The target is a carrier domain-containing protein from unclassified Candidatus Omnitrophota, possibly just one domain of it. Its site consists mostly of loops, with some helix, and mixes acidic and hydrophobic residues with a few basic ones.

Target sequence: MDKRERILKVIYEGIDDYNLDLPETEHIHKALDTVLFDTIDGILDSVGFLTLSTAIEKRIAAEFCQAFALFTPDIFSREDKPLRTVGSLVGYLEGKL

Starting antibody Fv: VH: EVQLVESGGGLVQPGGSLRLSCAASGLSFSGIRLRWVRQAPGKGLEWVSLIESSGVAYYADSVKGRFIISRHNSKNILYLQMNSLRAEDTAVYFCARRLKSTQNAVWGQGTAVTVSA VL: DIQLTQSPSFLSASVGDRVTITCRASQGIDDYLAWYQQKPGRAPKLLIYAASRLASGVPSRFSGSGSGTVFTLTISSLQPEDFATYYCQQSDKLPITFGQGTKLEIK

Modelled complex:
């Protein structure tokens, strides 16, 4: 399994963890173009994204044997907008892991 | 079925107050933004206010200092307290949110507010 | 504040026509643009989000394109049920703003 596929697996496992106790209408849809967070119109606000990022960080640690902090003070101001979609998050993590 | 239902609209004199409510069914407010948008008779859409799940709120300049948005996350109710009402606040008020499962938007059907002497 | 200007403000077209509505932002907004359809007496309905992504349940004859300052909504083959007012909305910066609307009438 290549690095990009492993990263996508980790993100989707984190989304599954986020969805676990929620009704189906509140599940985050798993697709590369799923919009997660932006400044105003994403499906998650900063609190919602903190919850998701914590789940993803746990899965990163398990898959890559490496601690990685996704929820950091500067992530919301980055020009590359890594939080925008599942796809942009994959690209971001691919460069970091 | 997923629904938002506004209530609390009515006729009020200038300088008066009114509290709007938006109740959700089939939805959870956890981790998402909620918003109020209004539309004056025969006019376009105007954003009024936005609130995050943390309680951090934002307002259009035209209502800042007069309107207060709030939310009760466990009861899935959104509120808009409108004080010092003016004739230009006359509009249909909609609550709205995004839906995580479809990336769509959910809007209520609106509640009418008329500010007239 | 970011102003959105739609053109045309009014459009009359026949069933089957290709229709294009333009939204111009007063400053760059990347792809933080949505298109809404509103019929008289009803709430707005989301058609397009993130400039080009079709909302669930929206017919594929609707499409959006553009980034930066100029955006278009296209209806590839106009249907009678497409008679409505169309609004663009930006979500790049607060305050959230809407275009003035484009009223589409079917000949």
């Amino acid at each position: 399994m290549d690095k990009r596929e492993r990263i996508l697996k980790v993100i989707y496992e984190g989304i599954d963890d986020y969805n676990l106790d929620l009704p189906e209408t509140e599940h985050i849809h798993k697709a590369l173009d799923t919009v997660l967070f932006d400044t105003i119109d994403g499906i998650l606000d900063s609190v919602g994204f903190l919850t998701l990022s914590t789940a993803i960080e746990k899965r990163i640690a398990a898959e890559f044997c490496q601690a990685f902090a996704l929820f950091t003070p500067d992530i919301f101001s980055r020009e590359d907008k890594p939080l925008r979609t599942v796809g942009s998050l994959v690209g971001y993590l691919e460069g970091k892991l | 079925e997923v629904q938002l239902v506004e209530s609390g609209g009515g006729l009020v004199q200038p300088g008066g107050s009114l509290r709007l409510s938006c109740a959700a069914s089939g939805l959870s407010f956890s981790g998402i933004r909620l918003r109020w948008v209004r539309q004056a008779p025969g006019k376009g859409l105007e954003w009024v206010s936005l609130i995050e799940s943390s309680g951090v709120a934002y307002y259009a300049d035209s209502v800042k200092g007069r309107f207060i948005i709030s939310r009760h996350n466990s009861k899935n109710i959104l509120y808009l307290q409108m004080n010092s009402l003016r004739a230009e606040d006359t509009a249909v008020y909609f609550c709205a949110r995004r839906l995580k499962s479809t990336q769509n938007a959910v809007w209520g059907q609106g509640t009418a507010v008329t500010v007239s002497a | 504040d970011i102003q959105l200007t739609q053109s045309p403000s009014f459009l009359s077209a026949s069933v089957g026509d290709r229709v294009t509505i333009t939204c111009r932002a007063s400053q760059g907004i990347d792809d933080y643009l949505a298109w809404y359809q509103q019929k008289p007496g009803r709430a707005p309905k989301l058609l397009i989000y993130a400039a080009s992504r079709l909302a669930s349940g929206v017919p594929s004859r609707f499409s959006g394109s553009g980034s930066g300052t100029v955006f278009t909504l296209t209806i590839s083959s106009l249907q009678p049920e497409d008679f409505a007012t169309y609004y663009c909305q930006q979500s790049d910066k607060l305050p959230i703003t809407f275009g003035q609307g484009t009223k589409l009438e079917i000949k």

Every structure and outcome here comes from computation rather than laboratory measurement. Numbering is sequential along each chain. Antibody residues are marked heavy or light, and unmarked residues belong to the target. Each variant is built on and compared with the baseline, the best design so far.

Q: What happens on changing heavy Ile32 to Thr, heavy Arg33 to Tyr, light Tyr32 to Leu and light Arg53 to Asn?

A: The variant is predicted to bind more tightly and becomes the baseline. Heavy Tyr33 trades arginine's hydrogen bonds to the target backbone for packing against Thr39, Ile40, Leu44 and Asp45, while the heavy Thr32 backbone bonds to Asp45. Light Leu32 loses Lys81 and Arg84, and light Asn53 loses Asp33. No single substitution can be credited.

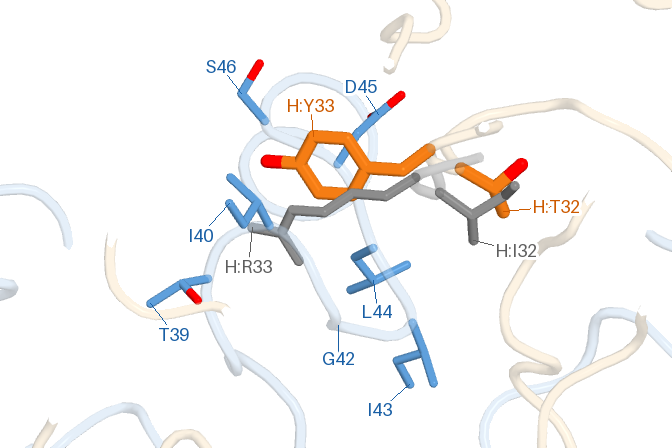
Heavy Arg33 to Tyr and Ile32 to Thr near Ile40 and Asp45, with old side chains gray, new ones orange and target residues blue. Here and below, any dashes link polar atoms that lie close in one sampled model; some don't hold up in repeat predictions, and the text doesn't count them.

Q: What about heavy Tyr33 to Ser with light Gln89 to Arg?

A: Predicted binding is essentially unchanged, so the baseline stays. Serine gives up most of the ring's packing, while light Arg89 turns a hydrogen bond with Asp41 into a salt bridge. These effects may cancel.

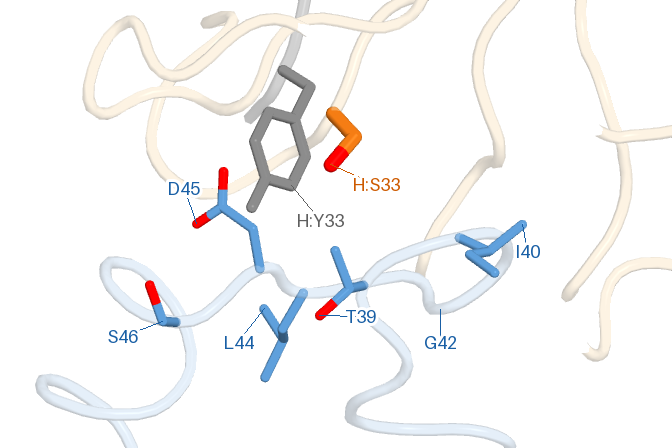
Heavy Tyr33 to Ser near Thr39 and Asp45.

Q: How do heavy Leu50 to Glu and light Ala50 to Ser fare?

A: The calculation strongly disfavors them. No reliable pose emerges, but heavy Leu50 rests against Ile40 in the baseline, and a charge may suit that hydrophobic neighbor poorly.

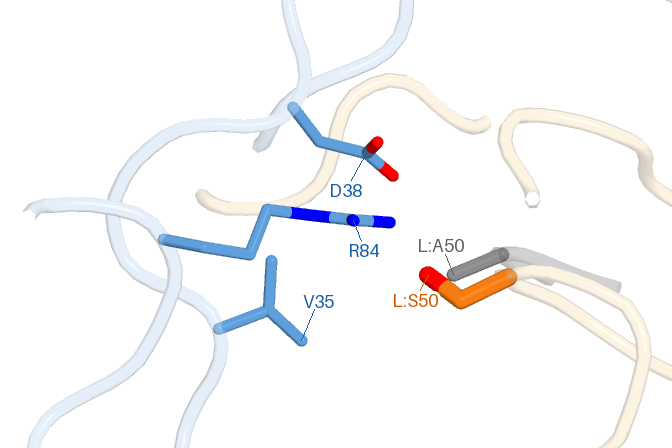
Light Ala50 to Ser, overlaid on the baseline pose, near Val35, Asp38 and Arg84.

Q: What follows from heavy Tyr33 to Trp, heavy Leu99 to Glu, light Asp31 to Asn and light Ala50 to Thr?

A: Weaker binding is predicted. Tryptophan keeps much of tyrosine's packing, but light Asn31 replaces salt bridges to Lys81 and Arg84 with a hydrogen bond to Arg84. Losing that charge may matter, although other light-chain aspartates gain bridges.

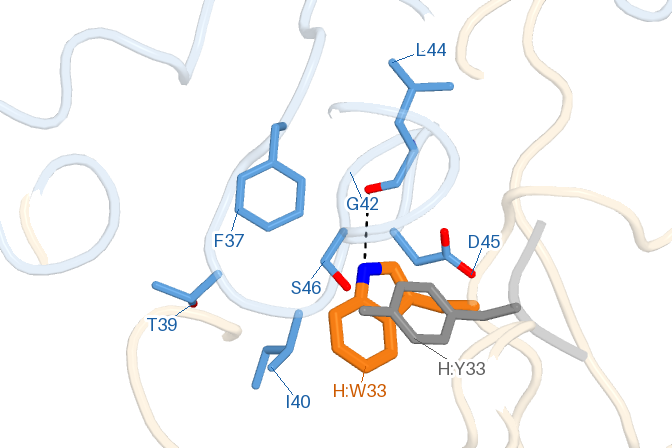
Heavy Tyr33 to Trp near Thr39, Ile40 and Leu44.

Q: How does heavy Leu99 to Met with light Ser91 to Lys compare?

A: This variant is disfavored by the calculation. Methionine meets Thr25 and lysine pairs with Asp41, but the light Ser91 backbone bond to Thr39 disappears. The contacts do not clearly explain the decline.

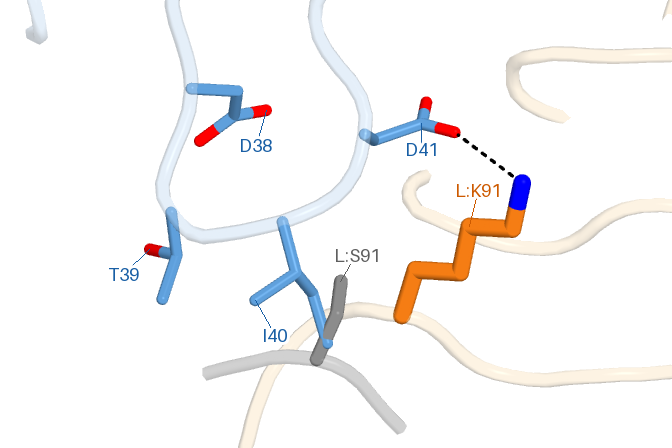
Light Ser91 to Lys near Thr39 and Asp41.

Q: What comes of heavy Tyr33 to Arg and heavy Lys100 to Pro?

A: The variant is predicted to bind much more weakly. Arginine exchanges some ring packing for bonds to the target backbone, and proline loses the Glu26 salt bridge and contact with Tyr18 and Leu44. Their effects cannot be separated here.

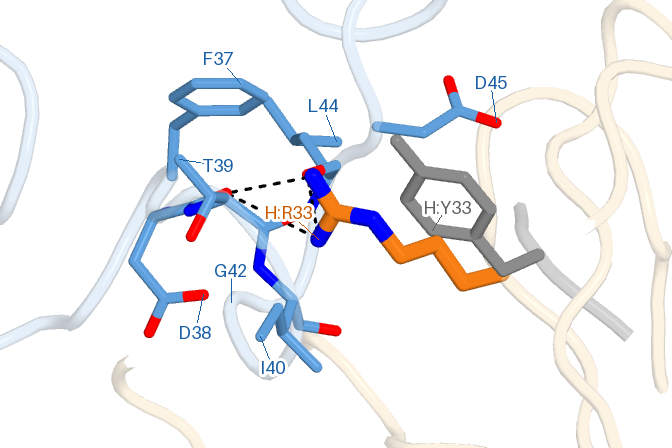
Heavy Tyr33 to Arg near Asp38, Thr39 and Leu44.

Q: And heavy Tyr33 to Arg with heavy Lys100 to Leu?

A: This pair is strongly disfavored by the calculation. It removes the same ring and Glu26 partner, but the pose is too uncertain to show what replaces their contacts.

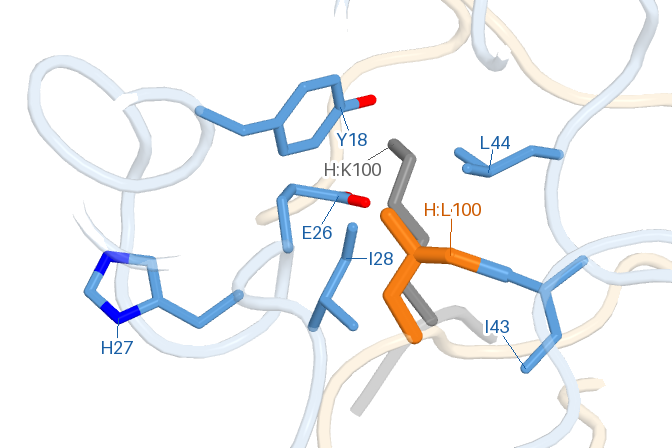
Heavy Lys100 to Leu near Glu26, Ile28 and Ile43.

Q: What do heavy Gly31 to Glu and heavy Arg98 to Asn do?

A: Predicted binding weakens sharply. Glutamate gains contacts with Tyr18, Val47 and Gly48, but asparagine loses arginine's Asp41 salt bridge and its packing against Gly42 and Ile43. Both make the antibody more negative, probably a poor match for this acidic stretch.

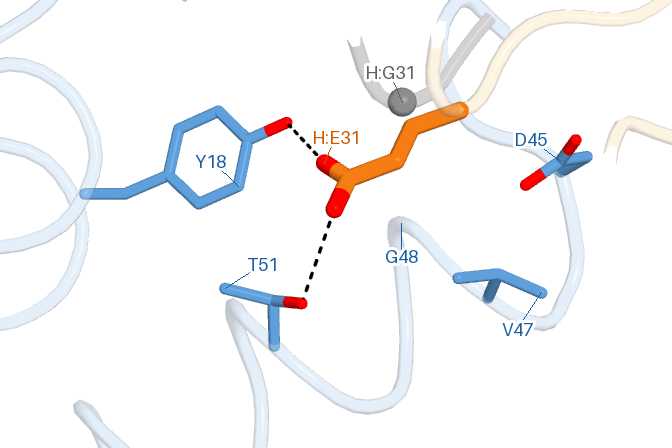
Heavy Gly31 to Glu near Tyr18, Val47 and Gly48.

Q: What results from heavy Tyr33 to His, heavy Arg35 to Tyr, heavy Glu52 to Val and heavy Ser101 to Gly?

A: Much weaker binding is expected. The variant cannot be placed reliably, so the cause is unclear. Baseline contacts at stake include the heavy Arg35 salt bridge to Asp41 and the heavy Glu52 hydrogen bond to Ser46.

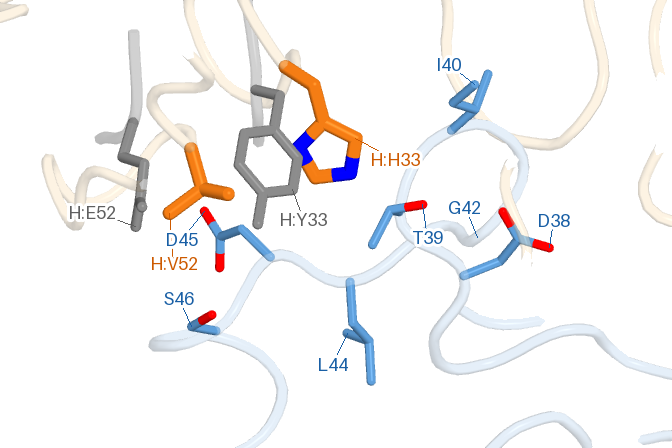
Heavy Tyr33 to His and Glu52 to Val near Asp45 and Ser46.

Q: How about heavy Tyr33 to Asp with light Asp30 to Glu?

A: The calculation disfavors this by a wide margin and gives no dependable pose. Light Glu30 keeps the charge that pairs with Lys81, whereas heavy Asp33 removes a ring and might repel Asp45.

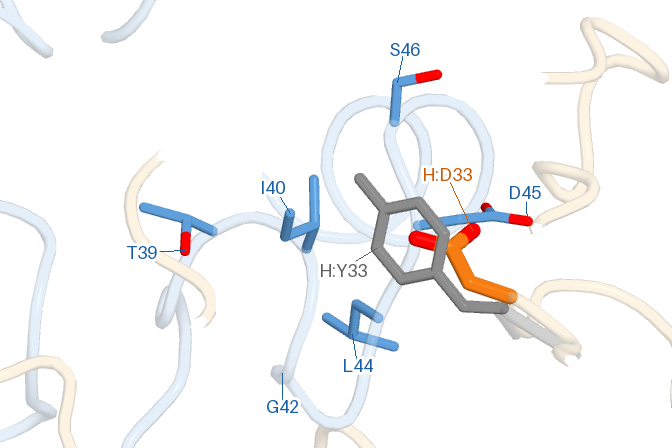
Heavy Tyr33 to Asp, overlaid on the baseline pose, near Ile40 and Asp45.

Q: What is the effect of heavy Gly31 to Phe and light Leu32 to Tyr?

A: The calculation favors the pair, and both enter the baseline. Phenylalanine keeps glycine's backbone bond to Asp45 and lays a ring against Tyr18, Val47 and Gly48. The restored light Tyr32 adds Phe37 and Arg84 to leucine's contacts. Either ring may help by covering more surface.

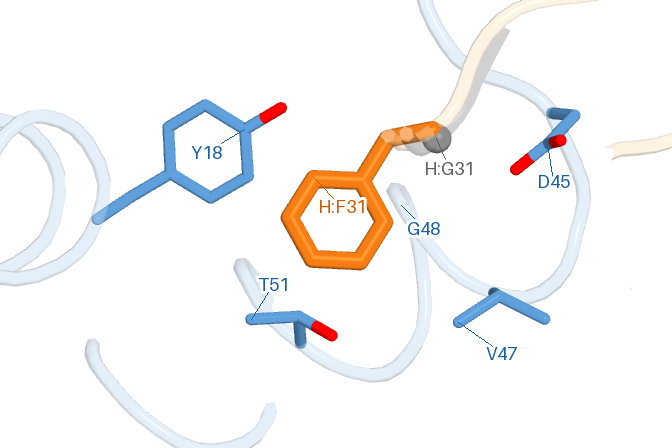
Heavy Gly31 to Phe near Tyr18, Val47 and Gly48.

Q: Where do heavy Lys100 to Glu and heavy Ser101 to Val lead?

A: The variant is predicted to bind far more weakly. Glutamate bonds to His29 but forfeits the Glu26 salt bridge, and valine lacks serine's hydrogen bonds to the Thr25 and His27 backbone. Reversed charge and a branched side chain may unsettle this antibody loop.

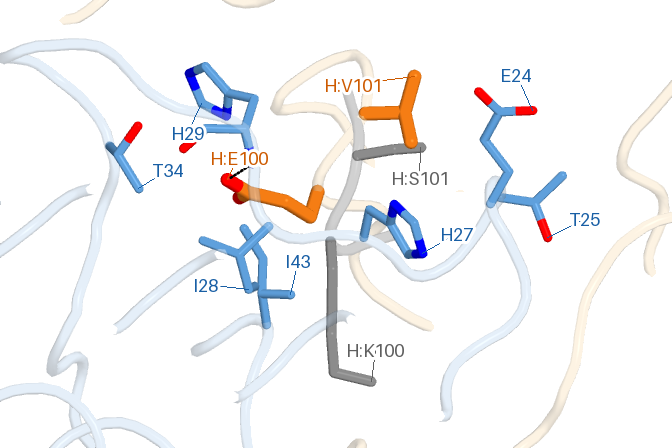
Heavy Lys100 to Glu and Ser101 to Val near Thr25, His27 and His29.

Q: What about light Tyr32 to Arg with light Ile96 to Val?

A: Binding is predicted to weaken. Arginine forms a salt bridge with Asp38 but loses the ring's packing against Phe37, Thr39 and Arg84, and nearby Lys81 and Arg84 probably repel it. Valine still touches Ile40.

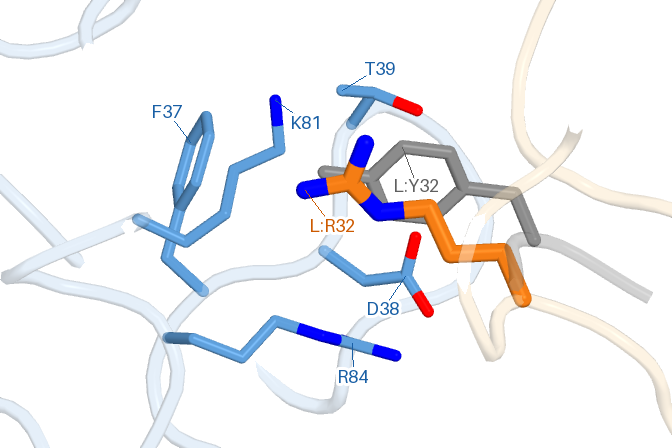
Light Tyr32 to Arg near Asp38, Lys81 and Arg84.

Q: How do heavy Thr32 to Arg, heavy Arg98 to Asn, light Tyr49 to Asn and light Gln89 to Thr fare?

A: They are heavily disfavored by the calculation. Heavy Arg32 gains a Glu26 salt bridge as heavy Lys100 loses its own. Heavy Asn98 drops the bridges to Asp38 and Asp41, and the light substitutions release Val35 and Asp41. A looser hold on the acidic loop plausibly contributes.

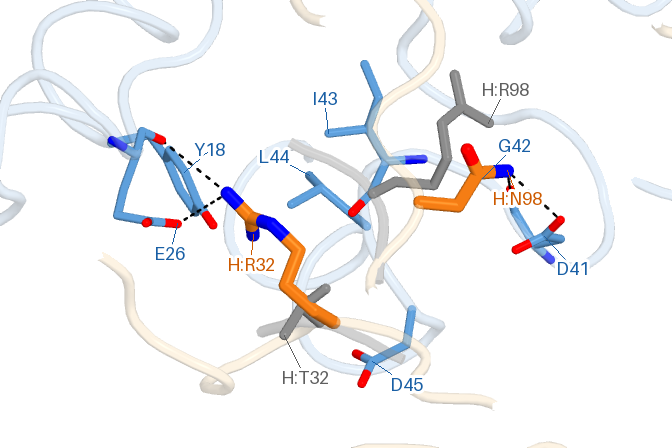
Heavy Arg98 to Asn and Thr32 to Arg near Glu26, Asp41 and Ile43.

Q: What happens with heavy Phe31 to Trp and heavy Lys100 to Pro?

A: Tighter binding is predicted, making this the baseline. The larger ring keeps phenylalanine's contacts and also reaches Thr51. Proline sits against Glu26, Ile28 and Ile43 without lysine's salt bridge, so that bridge appears dispensable in this setting.

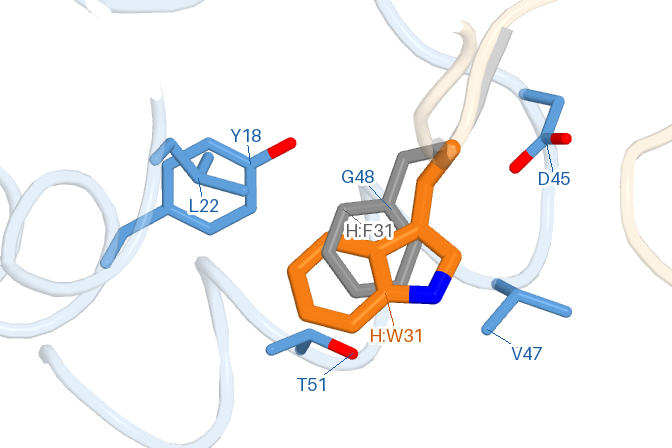
Heavy Phe31 to Trp near Tyr18, Val47 and Thr51.

Q: What do heavy Thr32 to Ala and light Leu94 to Met do?

A: The calculation shows no clear preference, and the baseline stands. Alanine loses the backbone bond to Asp45, while methionine, hydrophobic like leucine, keeps contact with Ile40.

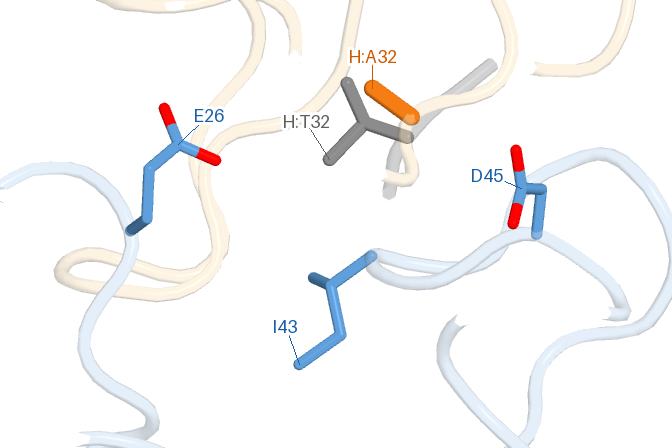
Heavy Thr32 to Ala near Glu26, Ile43 and Asp45.

Q: How does heavy Trp31 to Arg with heavy Tyr33 to Arg compare?

A: This variant is predicted to bind more weakly. Heavy Arg31 gains Leu22 but loses Val47 and Thr51, and heavy Arg33 hydrogen-bonds to the Leu44 backbone instead of packing there. Despite the site's acidity, rings seem to suit these surfaces better than flexible cations.

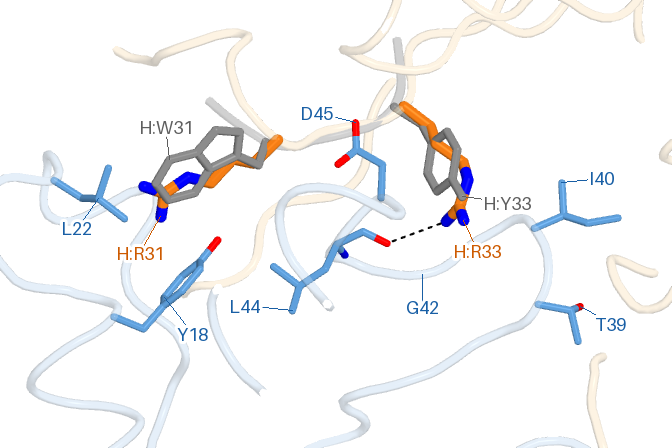
Heavy Trp31 to Arg and Tyr33 to Arg near Tyr18, Leu22 and Leu44.

The best design overall carries heavy Gly31 to Trp, heavy Ile32 to Thr, heavy Arg33 to Tyr, heavy Lys100 to Pro and light Arg53 to Asn. It is predicted to bind far more tightly than the start, with a confidently modelled interface.

Final sequence: VH: EVQLVESGGGLVQPGGSLRLSCAASGLSFSWTYLRWVRQAPGKGLEWVSLIESSGVAYYADSVKGRFIISRHNSKNILYLQMNSLRAEDTAVYFCARRLPSTQNAVWGQGTAVTVSA VL: DIQLTQSPSFLSASVGDRVTITCRASQGIDDYLAWYQQKPGRAPKLLIYAASNLASGVPSRFSGSGSGTVFTLTISSLQPEDFATYYCQQSDKLPITFGQGTKLEIK

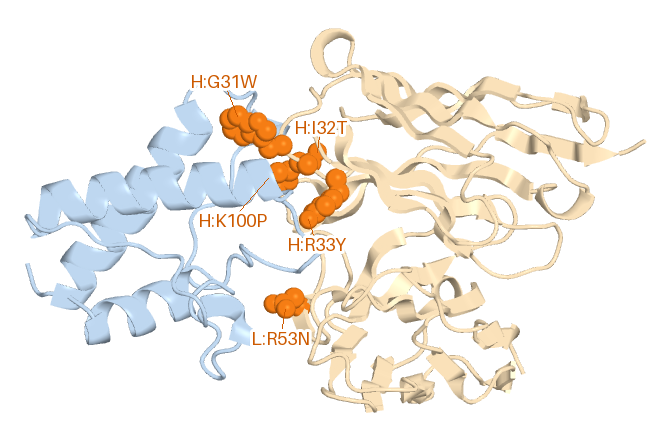
The final complex, with the target pale blue, the antibody pale orange and side chains that differ from the start as orange spheres.

Because the substitutions come in groups, preferences at single positions are inferences. The predictions favor a large aromatic at heavy 31, covering Tyr18, Val47, Gly48 and Thr51, with tyrosines at heavy 33 and light 32. They favor keeping heavy Arg35 and heavy Arg98 at Asp41, light-chain aspartates 30 and 31 facing the Lys81 and Arg84 patch, and hydrophobic side chains at heavy 50, light 94 and light 96 around Ile40. Proline fits heavy 100 alongside heavy Trp31, and serine suits heavy 101 against Thr25 and His27.

The predictions disfavor combinations that put acids at heavy 31, 33, 50 or 100, return arginine to heavy 33, remove heavy Arg98, or place positive charge beside Lys81 and Arg84.